A tryptophan on a helix of the target, an ANR family transcriptional regulator from Vibrio, lay amid the site covered by a 67-residue helical minibinder. All structures were models, and computation, not experiment, decided whether a change strengthened binding, weakened it or left it alone.

Target sequence: MNSRKKTYLELAQKAVREERRRDWLEAANFWLGASQNAYGINLEWSKVRFDFCCIRYGIRPSTFSTHYFQEKGIRSPFTRF

Starting binder sequence: DEKEEEDLFYLFKKLAALLLKAISNGNGKEIIKAYEYFIEDEKYFSNPSKKKIVKMLIKQVDKILKQ

The two are predicted to dock like this:
Amino acid sequence: MNSRKKTYLELAQKAVREERRRDWLEAANFWLGASQNAYGINLEWSKVRFDFCCIRYGIRPSTFSTHYFQEKGIRSPFTRF
Amino acid sequence: DEKEEEDLFYLFKKLAALLLKAISNGNGKEIIKAYEYFIEDEKYFSNPSKKKIVKMLIKQVDKILKQ
Repeated sequence: MNSRKKTYLELAQKAVREERRRDWLEAANFWLGASQNAYGINLEWSKVRFDFCCIRYGIRPSTFSTHYFQEKGIRSPFTRF
Repeated sequence: DEKEEEDLFYLFKKLAALLLKAISNGNGKEIIKAYEYFIEDEKYFSNPSKKKIVKMLIKQVDKILKQ
């Protein structure tokens, strides 16, 4: 298993844990990070899960970075803005 | 609300299609853990017609995964 795929799995597992905790904003954050380490079907999956979590949180996916900053007081490590 | 559930339903159908594609391409094991969480999404649908379709999609994915 290559390094990038290992990173994808770690971030996706964190995203799922946050979904279980109903922390949809952090779940979306980790799916975004997973997508940056994904190709093919994993890329499509993580992008759709990101949208799903954003909608569950009550935001449009395009506004994720703003809402994450508003809530956490810091920028997500996975957004450039 | 009704709009949120409609948006989630659209995304759920995309997720189901992605799982079926991955299984047919021999990549099913890479996203098998994702399947375990995919089936839990059923609880976000309250509309009876949507719930029925969601249950049918889960059953279809499960059937093909076990082949």

That tryptophan, W45, met binder residues L15, L18 and L19 from helix 1 and A34 and F38 from helix 2. Nearby, target V48, F52 and I55 formed a nonpolar strip bordered by the charges of R49, D51 and R56. Every edit below was made in the binder, and each mutant was compared with the running best, initially the starting design.

The L11K and D41S mutant was predicted to bind far worse, and no reliable complex emerged. L11 had rested against target V48, D51 and F52, while D41 had formed a salt bridge with target R49. Adding a charge at the nonpolar strip or removing that bridge could each have been costly.

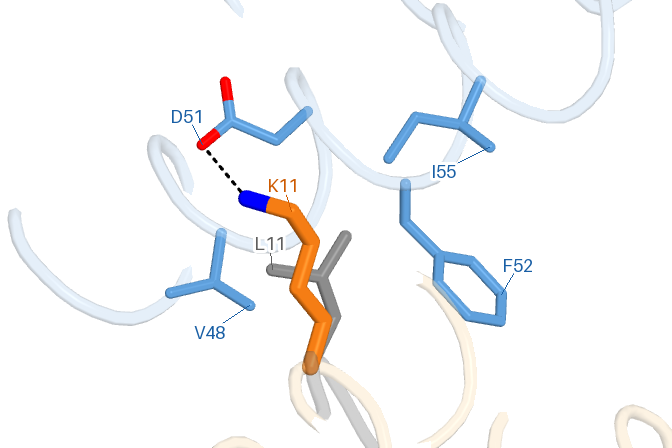
L11K beside target V48, D51, F52 and I55, with the old side chain gray, the new one orange and target residues blue. Only one of the repeated predictions is pictured each time, with dashes for its possible hydrogen bonds; the text counts only contacts that most of the models share.

L15V also gave far worse predicted binding. The leucine had lain against target W45, V48 and R49, but the valine mutant could not be placed with confidence. Valine branches next to the backbone and suits helices less well, which may have mattered more than its smaller size.

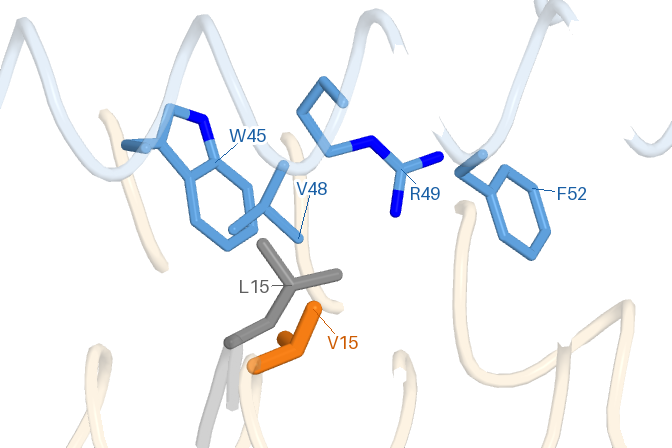
L15V with target W45, V48, R49 and F52.

With E4Q and K21W, the design was predicted to bind worse. Q4 traded a salt bridge to target R56 for a hydrogen bond to the backbone of I55. W21 stayed against target I41 but lacked the lysine's bridge to E44, and binder E30 stopped packing against target K5. The lost charge pairs were a plausible cause.

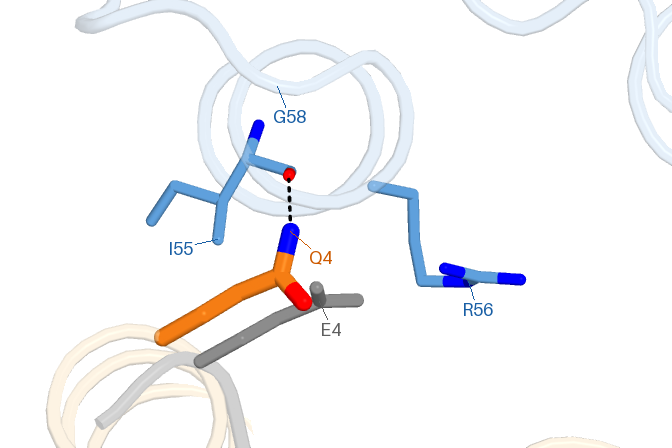
E4Q with target I55, R56 and G58.

L11I alone was predicted to bind far worse. The isoleucine kept target D51 and F52 but touched I55 in place of V48. Since the two side chains are equally large and similarly nonpolar, the position appeared sensitive to shape.

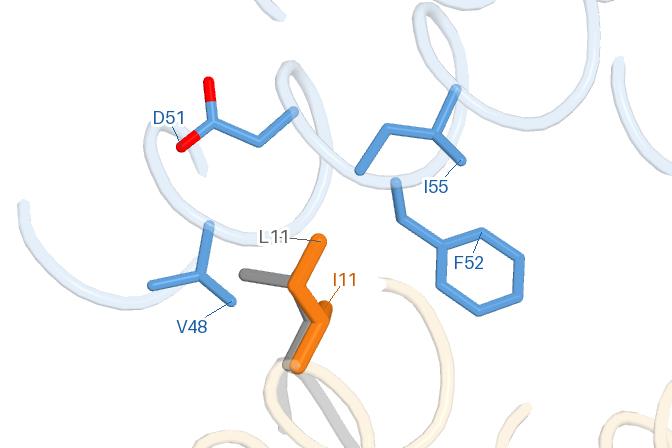
L11I with target V48, D51, F52 and I55.

Predicted binding was far worse for L8Y, which yielded no dependable bound structure. L8 had sat among target F52, I55 and R56, where a rigid ring with a polar tip may not have fitted.

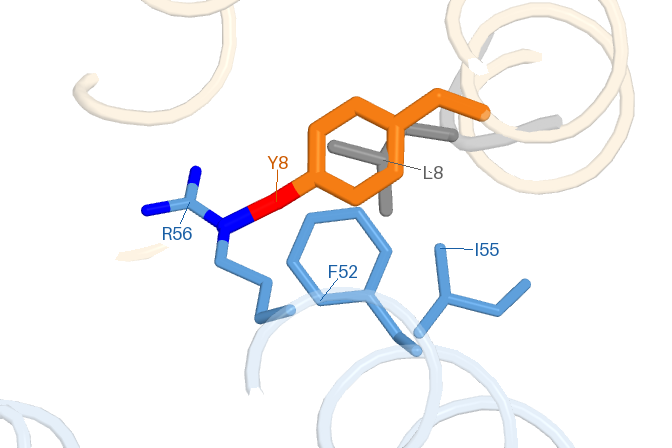
L8Y with target F52, I55 and R56.

The L11R mutant was predicted to bind worse. Arginine formed a salt bridge with target D51 and touched V48 and I55, but gave up F52. The new charge pair apparently did not make up for leucine's fit.

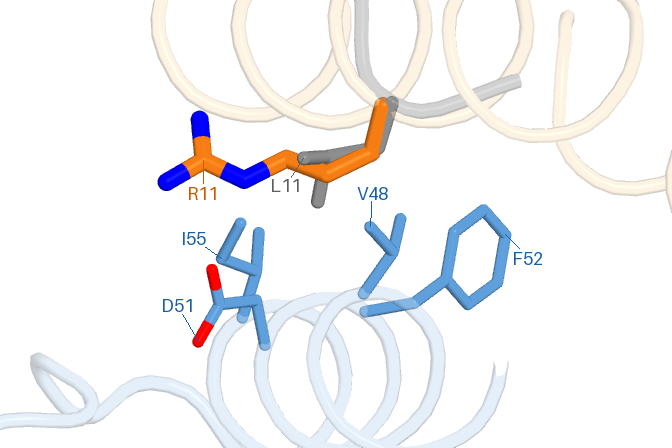
L11R with target V48, D51, F52 and I55.

Combining L15F and Y44R led to far worse predicted binding and no credible complex. Phenylalanine added bulk where L15 had met target W45, V48 and R49. Arginine replaced a ring lying against target W24, F52 and R56, bringing positive charge near the target's own arginines. Either edit could have been responsible.

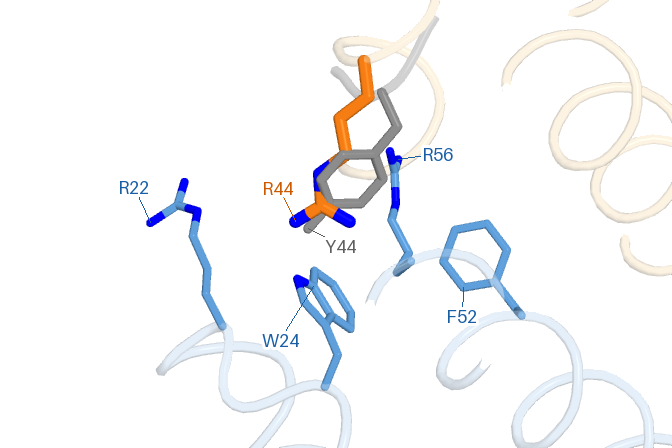
Y44R with target R22, W24, F52 and R56.

E4A together with L11I was predicted to bind far worse. A4 lost the bridge to target R56 and only grazed I55, while I11 again shifted from target V48 to I55. Binder L18 picked up V48, to no evident benefit. L11I had already produced a large drop unaccompanied, so the cost of E4A remained unclear.

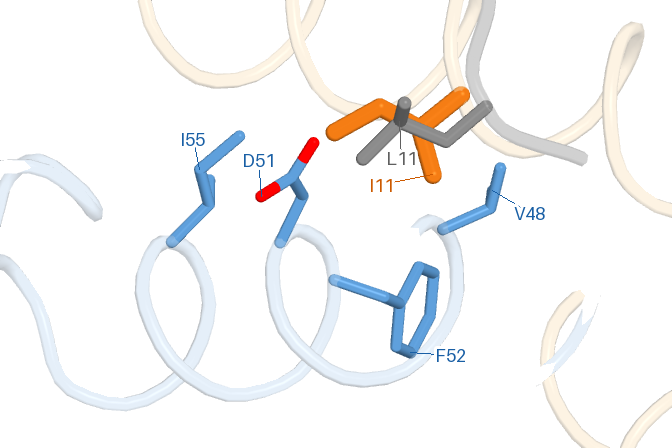
L11I with target V48, D51, F52 and I55.

For L15G with Y37S, predicted binding was about unchanged. G15 only brushed target W45 and V48. S37 replaced the tyrosine's packing against target V16 and R20 with faint contacts to V16, E19, W31 and R49. The contacts did not explain why so much lost packing was tolerated, though one edit may have offset the other. The running best was retained.

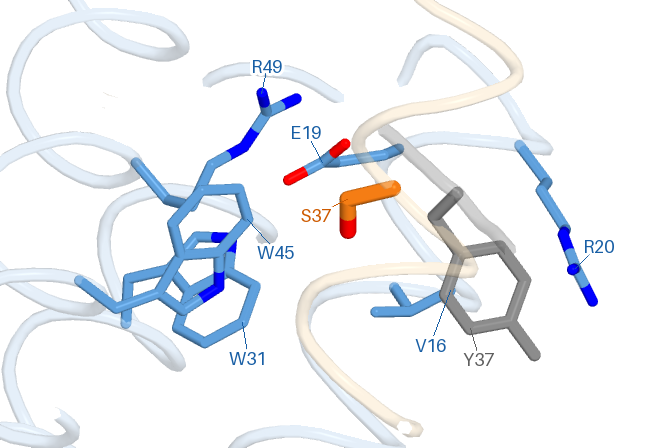
Y37S with target V16, E19, R20, W31, W45 and R49.

D41G was predicted to bind far worse. Glycine kept neither the salt bridge to target R49 nor the contact with F52, and binder F38 came away from target W45. Although the aspartate had been near the like-charged target E19, its interactions, and perhaps its greater helix stability relative to glycine, seemed to outweigh that repulsion.

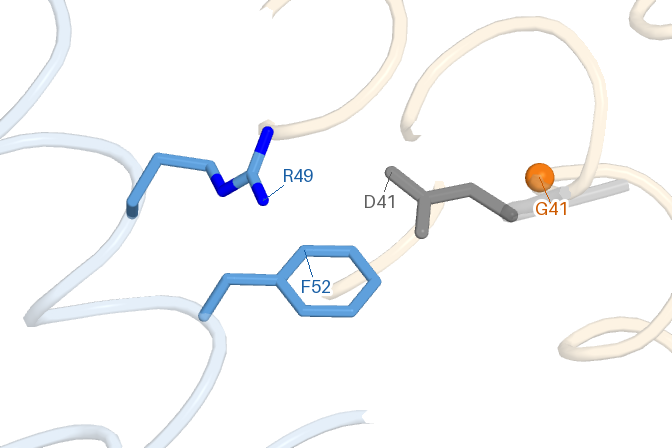
D41G with target R49 and F52.

The pair L11Y and A34V gave far worse predicted binding, with no trustworthy placement on the target. Both enlarged an interface side chain, one facing target V48, D51 and F52 and the other facing W45, so crowding was possible at either spot.

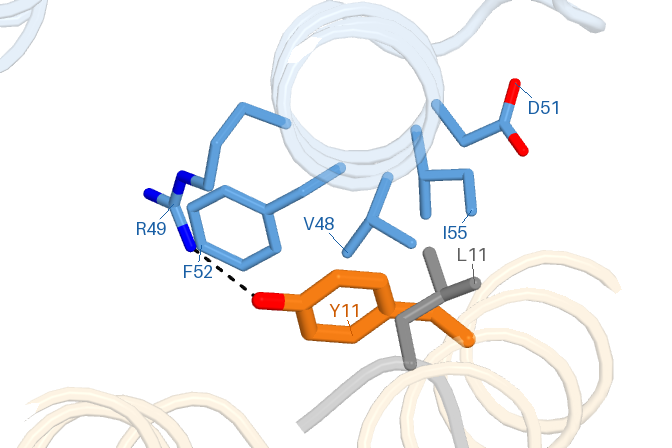
L11Y with target V48, R49, D51, F52 and I55.

When L15G was paired with Y44F, the mutant was predicted to bind worse. G15 again made only slight contact with target W45 and V48, and binder L18 and L19 both lost W45. F44 kept target W24 and R56 but touched R22 instead of F52. The difference from the earlier L15G mutant could have reflected the missing tyrosine hydroxyl, the absence of Y37S, or both.

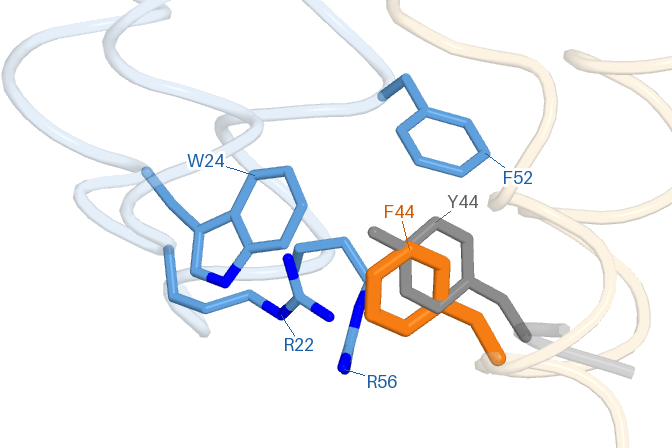
Y44F with target R22, W24, F52 and R56.

L11M with F38L was predicted to bind far worse, and its bound arrangement was unresolved. Both edits preserved nonpolar character, but one altered the shape facing target V48, D51 and F52, and the other removed an aromatic partner of W45.

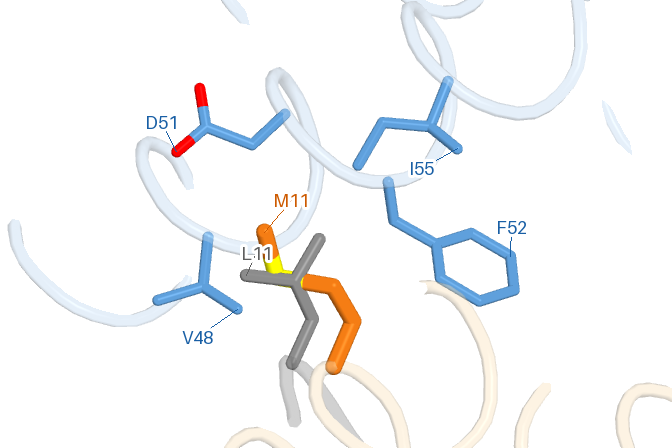
L11M with target V48, D51, F52 and I55.

The N25K and Y37S mutant was predicted to bind better and became the running best. Position 25 had no consistent target contact before or after. S37 gave up packing against target V16 and R20 and formed a hydrogen bond with E19, while binder E36 gained a salt bridge to R20. Removing the ring may have let these polar groups pair, although neither edit was tested alone.

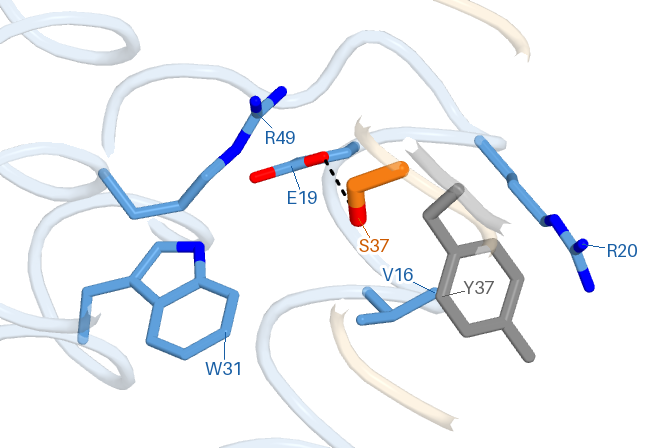
Y37S with target V16, E19, R20, W31 and R49.

On this background, D41S was predicted to bind worse. Serine reached target R49 with a hydrogen bond instead of a salt bridge and lost F52, and binder F38 lost target W45. As with glycine, the result suggested that R49 was better served by a negative charge.

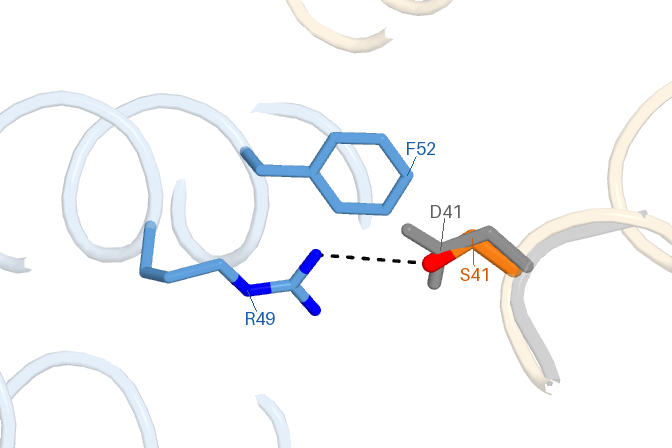
D41S with target R49 and F52.

Far worse predicted binding followed L11F with E36G. F11 kept target V48, D51 and F52 and added I55, whereas G36 lost the bridge to R20 and scarcely reached it. Broader contact at position 11 thus did not ensure improvement, though the lost bridge or a glycine within helix 2 could also have explained the drop.

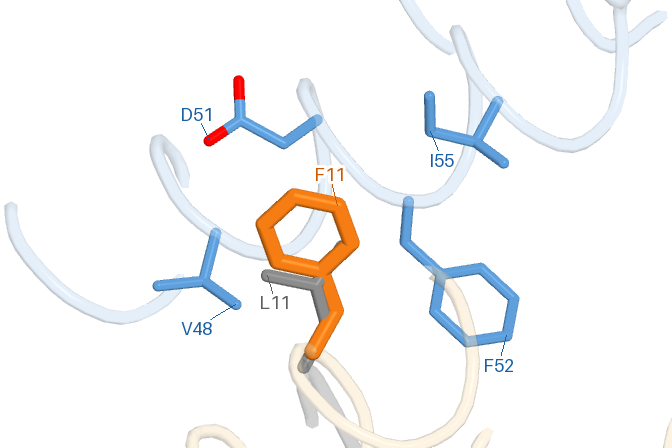
L11F with target V48, D51, F52 and I55.

N27M was predicted to bind better and was carried forward. This loop asparagine had made no stable contact, whereas methionine lay against target I41. Covering that nonpolar side chain probably accounted for the gain, which came even though binder F38 lost target W45.

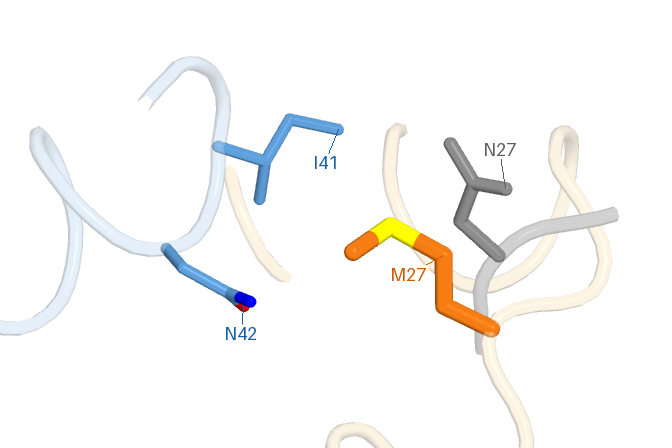
N27M with target I41 and N42.

Adding K33L and I64A gave better predicted binding, and both edits were kept. K33 had only skimmed target Q13 and V16, but L33 settled against A12 and Q13. Binder K29 gained target L9, and binder E30 touched and hydrogen-bonded to target N42, while binder A22 lost target I41. Position 64, in helix 3, had no steady contact either way. Closer seating of helix 2 was a plausible explanation, but an indirect effect of I64A could not be excluded.

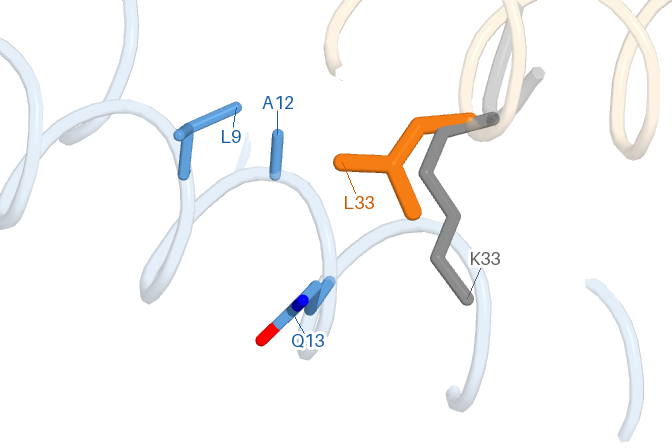
K33L with target L9, A12 and Q13.

The best design overall carried N25K, N27M, K33L, Y37S and I64A. It was predicted to bind far better than the starting design, with a confidently modelled interface in which K25 also touched target I41.

Final binder sequence: DEKEEEDLFYLFKKLAALLLKAISKGMGKEIILAYESFIEDEKYFSNPSKKKIVKMLIKQVDKALKQ

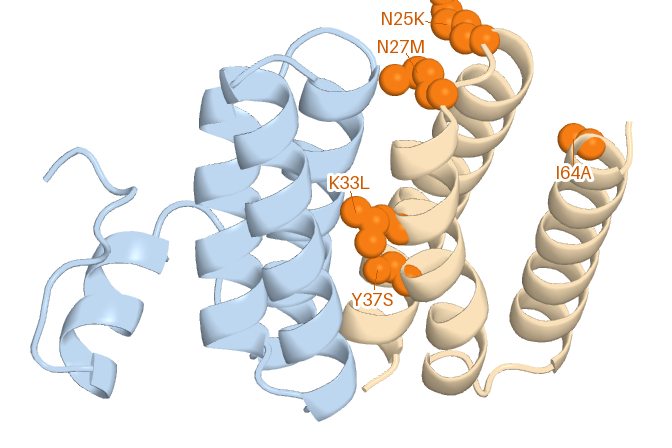
The whole final complex, with the target pale blue, the binder pale orange and side chains that differ from the start shown as orange spheres.

Taken together, the predictions favored leucines at binder positions 8 and 11 against the target's strip of V48, F52 and I55, and aspartate at 41 opposite target R49. Every mutant altered at these positions fared worse, even with the conservative L11I. Leucine remained the safest choice at 15 against target W45, where valine was poor but glycine was tolerated alongside Y37S. Evidence from paired edits, and therefore less certain, supported keeping binder A34 against target W45, Y44 against W24, F52 and R56, and E4 and E36 opposite R56 and R20.

The predicted gains came around that core: methionine at binder position 27 against target I41 and, each with an accompanying edit, leucine at 33 against target A12 and Q13 and a small hydrogen-bonding serine at 37 facing target E19. The models argued against aromatic, charged or β-branched replacements for the core leucines, and against removing the acidic partner of target R49.